Designing a minibinder against a fungal EthD domain

The target is an EthD domain-containing protein from the fungal order Pleosporales, and the sequence used here may be just one domain of it.

Target sequence: MSSTSKIAAVVAYPSQHPESGAKLTFDMDYYLASHMPMIERAWGPYGLKSWSINTFADPSPLTGTTPPYLVQTTCYFDSVDNLKIALEKGSEQTKPDVEKFSNVFPVIWVGEVGSSNVLVGPDEGTAQA

Starting binder, 63 residues: QSLREQLRERIQRFIRRAKAGEPFSPAELDEALQALLAFKIFAGDLTDEEERFFEIFAELARR

In silico complex, binder last:
Amino acid sequence: MSSTSKIAAVVAYPSQHPESGAKLTFDMDYYLASHMPMIERAWGPYGLKSWSINTFADPSPLTGTTPPYLVQTTCYFDSVDNLKIALEKGSEQTKPDVEKFSNVFPVIWVGEVGSSNVLVGPDEGTAQA
Amino acid sequence: QSLREQLRERIQRFIRRAKAGEPFSPAELDEALQALLAFKIFAGDLTDEEERFFEIFAELARR
Repeated sequence: MSSTSKIAAVVAYPSQHPESGAKLTFDMDYYLASHMPMIERAWGPYGLKSWSINTFADPSPLTGTTPPYLVQTTCYFDSVDNLKIALEKGSEQTKPDVEKFSNVFPVIWVGEVGSSNVLVGPDEGTAQA
Repeated sequence: QSLREQLRERIQRFIRRAKAGEPFSPAELDEALQALLAFKIFAGDLTDEEERFFEIFAELARR
């Protein structure tokens, strides 16, 4: 059987608090060592398949400015129904934890996983064992 | 004031505006919906009234 995740729940932490303007402080060590394992336990039974984290350069190397978000976690599910159940039933365990690593609540968006490709270098595209 | 209390107060300000009949721009509706969603997922339980206004704001945004 193959597992194909079709839904991305994108959780993004703003660079500034929306009310106070305070700069984001984010404890990545706690997030990786404690929060994400908690998310796996809480949402895994309800269809969380995988997750990834991006951190964004501040300042941006392209503009020299602060991006609007600094940390993004994408959580992958097979369906919107799985995501909704995970949010409804799994989030009780995780809600008190956000304040332990972030001074700003994240935003969340839902998207469909799109197409992708991995480009292989000119001399490596035919090498297979 | 905790981060959770700050977010709830922001939500309550949106609700008070709606009860007072104040108009909302599309951007303001999005802000209200995002605050409610963030609370529901990351902060705590919404009250029955907050849930009702979550649906009201969502309905307005769909128009």

The site spans a helical stretch of the target (L87, T94, V98, E99), the loop and strand running from N103 to W109, and a separate loop carrying H17 and E19. The binder meets it mainly with its first two helices. All structures and outcomes here are a computer model's predictions, and none is a laboratory measurement.

Each mutant is compared with the parent, the best design up to that point. Substitutions are always in the binder.

Mutant 1. I41M/A43G/E59A underperforms in silico. In helix 2, M41 keeps the isoleucine's contacts with target L87 and I108 and reaches W43, but G43 has no side chain to rest on target F105. Binder K40 and G44 also lose their backbone hydrogen bonds to target K95. Position 59, in helix 3, stays off the interface. The blame can't be pinned on any one substitution.

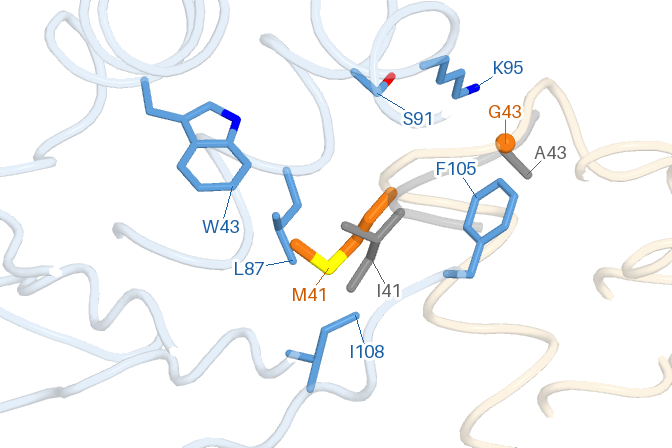
I41M and A43G near target W43, L87, K95, F105 and I108, with old side chains in gray, new ones in orange and target residues in blue. Dashes in these pictures mark polar contacts in a single prediction; only those that persist from model to model count as bonds in the text.

Mutant 2. With I41L, predicted affinity decreases. Leucine touches the same target residues, L87 and I108, so the contacts alone don't explain the drop. Isoleucine branches closer to the backbone, and that shape may fit better here.

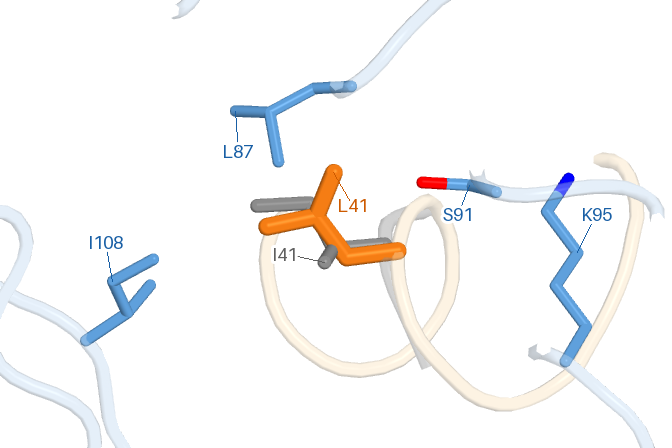
I41L beside target L87, S91, K95 and I108.

Mutant 3. I41R is predicted to be very harmful, and the model no longer places the binder with confidence. The likely problem is a long, charged side chain where isoleucine lay against the greasy target residues L87 and I108.

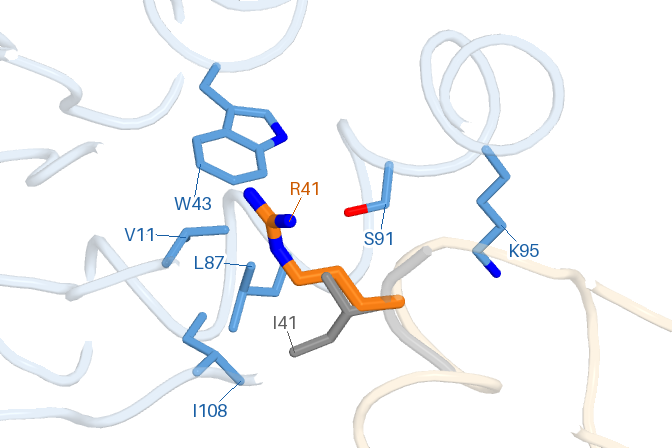
I41R laid onto the parent's pose, near target W43, L87, K95 and I108.

Mutant 4. R4K is predicted to be harmless, and the parent stays. This helix 1 position makes a backbone hydrogen bond to target E99 with either residue, and the swap preserves the positive charge.

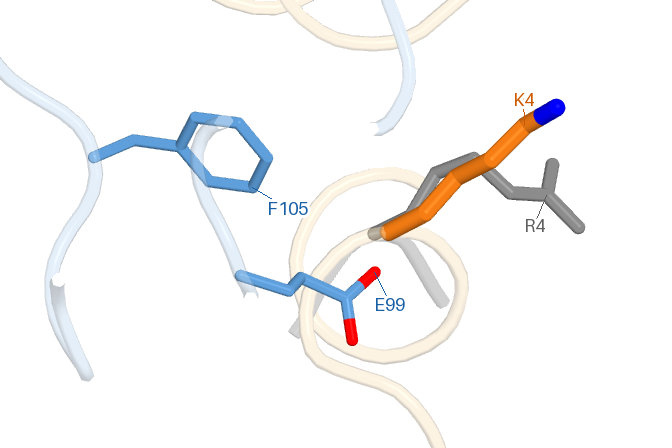
R4K with target E99 and F105.

Mutant 5. L37M/F42L comes out far behind in the prediction, with no reliable binding pose. In the parent's helix 2, L37 leans on target I108, while F42 nestles among V11, V98, F105, P106 and I108. Losing that broad ring is a plausible cause, though L37M could matter as much.

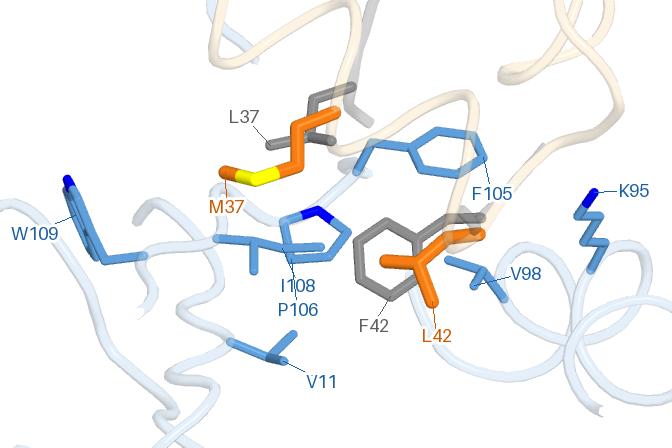
F42L and L37M near target V11, V98, F105, P106 and I108.

Mutant 6. Predicted affinity holds steady for R13K/F42Y, which is not kept. In helix 1, lysine preserves the salt bridge to target E19. Tyrosine retains the ring's contacts with target V98, F105, P106 and I108, trading V11 for T94. Conserving both the charge and the ring seems to be enough.

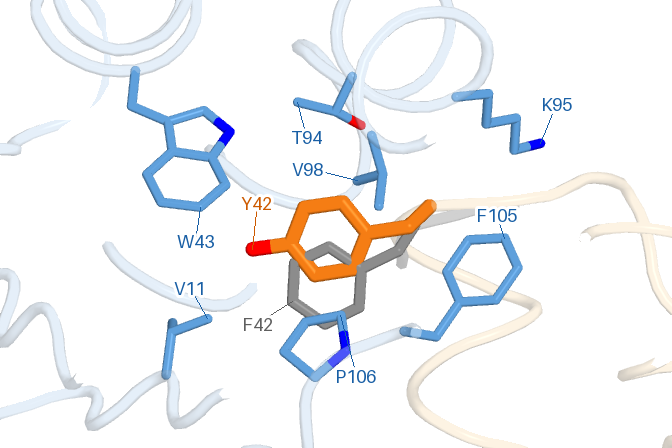
F42Y among target V11, T94, V98, F105 and P106.

Mutant 7. L3F/R13Q/I41L badly underperforms in silico, leaving the pose uncertain. Binder L3, in helix 1, had fitted against target E99, N103, V104 and F105, where a ring may be too bulky. Glutamine can't form R13's salt bridge to target E19, and I41L is already unfavorable alone, so all three are suspects.

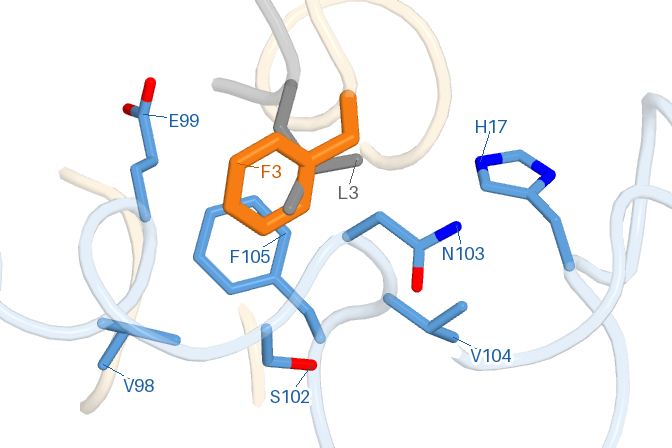
L3F near target E99, N103, V104 and F105.

Mutant 8. S2N/A43V finishes level with the parent in the prediction and is set aside. Position 2, just before helix 1, only grazes target E99 either way, and valine rests on target F105 as alanine did. Binder R4 gains a salt bridge to E99 while D45 loses its bridge to K95, changes that may cancel.

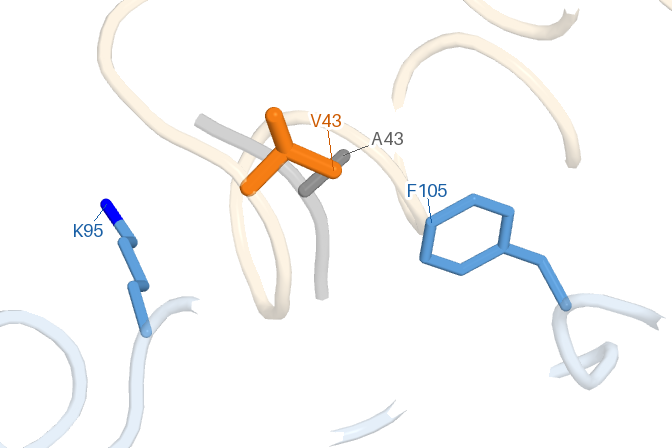
A43V beside target K95 and F105.

Mutant 9. E9G outperforms the parent in silico and replaces it. Neither residue at this helix 1 position makes steady contact with the target. Elsewhere, binder Q34 now touches target V107 and I41 gains a backbone hydrogen bond to T94, while K40 and G44 lose theirs to K95. Mutant 6 shows the same shift without a benefit, so the gain remains unexplained.

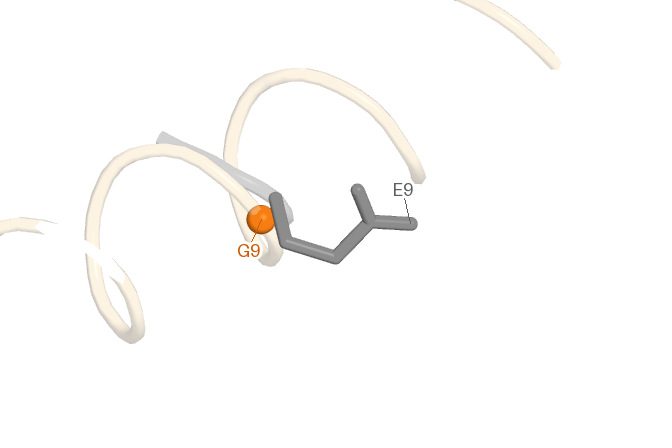
E9G, with no target residue near enough to draw.

Mutant 10. Predicted affinity decreases sharply with L37K. Lysine still lies against target I108, but binder I41 loses its bond to T94 as K40 regains its bond to K95. A charged side chain is probably a poor substitute for leucine on this hydrophobic strand residue.

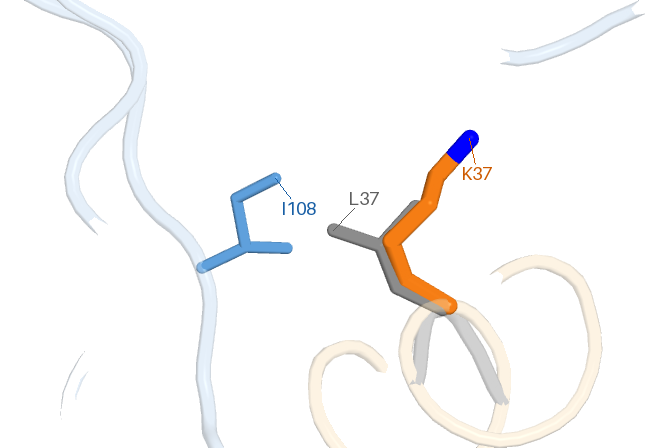
L37K next to target I108.

Mutant 11. G44T comes out behind in the prediction. Both residues merely brush target K95, and binder R4 even gains contacts with E99 and F105, so the interface offers no clear explanation. The loop after helix 2 may need a backbone shape that glycine adopts more easily.

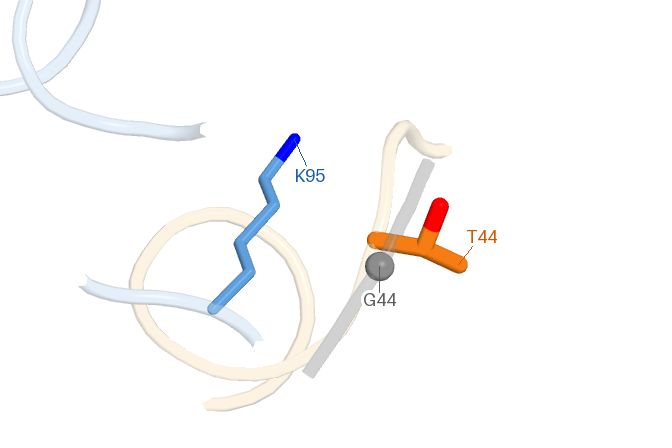
G44T near target K95.

Mutant 12. R4A/D30Q/F53E is predicted to be helpful and becomes the parent. A4 gives up the backbone hydrogen bond to target E99, Q30 in helix 2 comes just within reach of target W109, and position 53 in helix 3 stays clear of the target. Binder Q6 also loses its hydrogen bond to H17. These contacts don't account for the gain, and no substitution can be singled out.

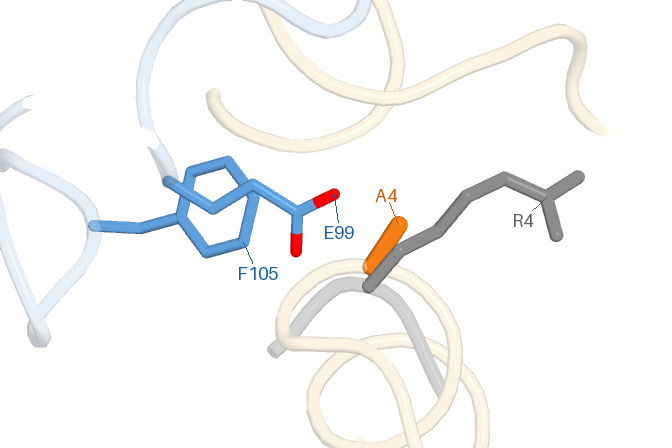
R4A with target E99 and F105.

Mutant 13. L3V/L37V is predicted to be severely harmful, and no convincing pose emerges. Both leucines had packed against the target, L3 on E99, N103 and F105, and L37 on I108. Valine is shorter and less suited to a helix, so either position could lose its fit.

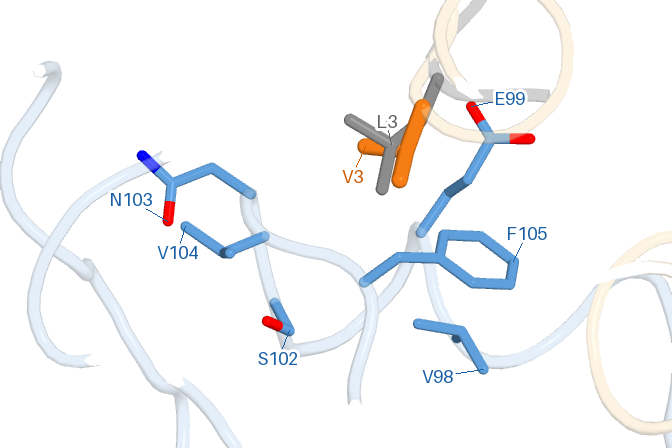
L3V near target E99, N103, V104 and F105.

Mutant 14. With L7Q/A38I, predicted affinity increases, and both substitutions carry forward. A38 in helix 2 had hardly reached the target, whereas isoleucine lies across F105, P106, V107 and I108. In helix 1, Q7 keeps the leucine's contact with F105. Binder Q6 recovers its bond to H17, though R10 loses a salt bridge to E19 and F42 lets go of V11 and I108. Filling the space at position 38 is an appealing explanation, but neither substitution is tested alone.

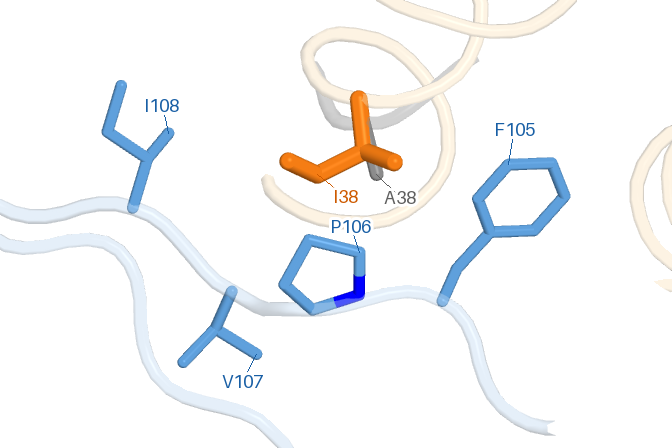
A38I against target F105, P106, V107 and I108.

Mutant 15. A27E performs about like the parent in silico and is not adopted. This helix 2 position has no steady target contact before or after, which probably leaves the new charge with little to affect.

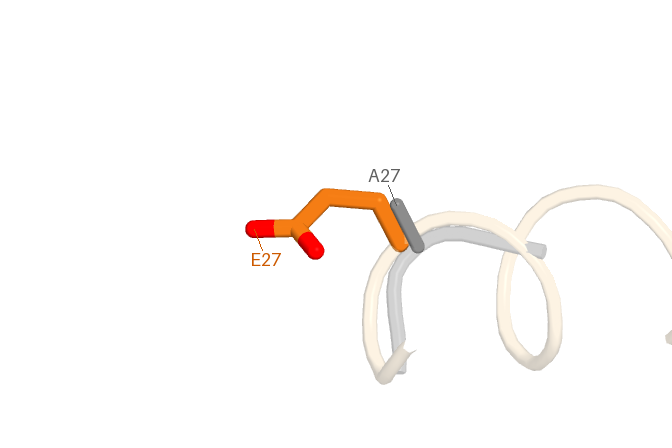
A27E, with no target residue within drawing range.

Mutant 16. E31A/K40Y leaves predicted affinity essentially unchanged, so the parent stands. In helix 2, position 31 stays off the interface, while position 40 goes from skimming target S91 and K95 to making a backbone hydrogen bond with K95. Binder Q6 loses its bond to H17, perhaps offsetting this.

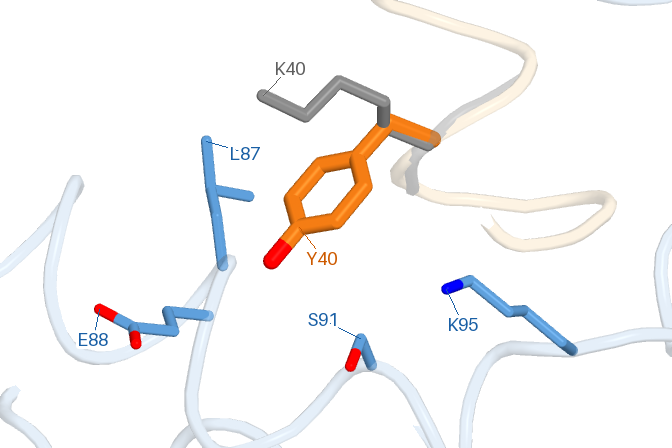
K40Y near target L87, E88, S91 and K95.

The best design is mutant 14, which carries R4A/L7Q/E9G/D30Q/A38I/F53E relative to the start. It comes out far ahead of the starting binder in the prediction, with a confidently modelled interface.

Final sequence: QSLAEQQRGRIQRFIRRAKAGEPFSPAELQEALQALLIFKIFAGDLTDEEEREFEIFAELARR

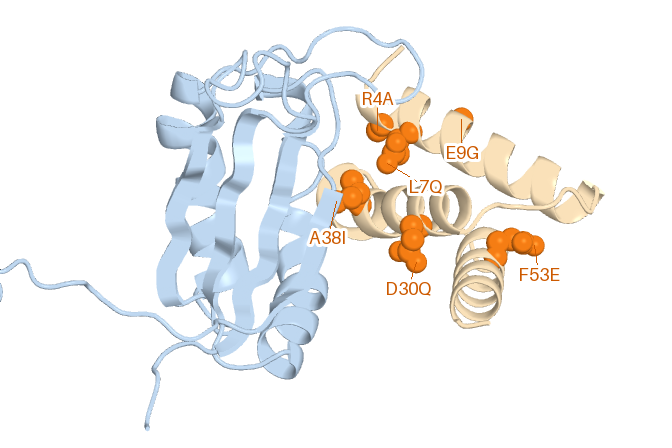
The final complex, with the target in pale blue, the binder in pale orange and side chains that differ from the start as orange spheres.

For this target, the predictions favor a hydrophobic face on the binder's helix 2. L37 covers target I108, I38 spans F105 through I108, and I41 meets L87 and I108. An aromatic ring at position 42 sits against target T94, V98, F105 and P106, with tyrosine apparently tolerated. In helix 1, L3 fits against target E99 and N103 through F105.

Polar contacts border this core in the model. A positive residue at binder position 13 pairs with target E19, binder D45 pairs with K95, and binder Q34 hydrogen-bonds to the backbone of I108. Binder positions 2, 4, 27, 31 and 40 appear forgiving.

The predictions argue against a positive charge at position 37 or 41, leucine at 41 and threonine at 44. Resizing L3, shortening L37 or removing the ring at 42 also looks risky, although those changes appear only in combination with others.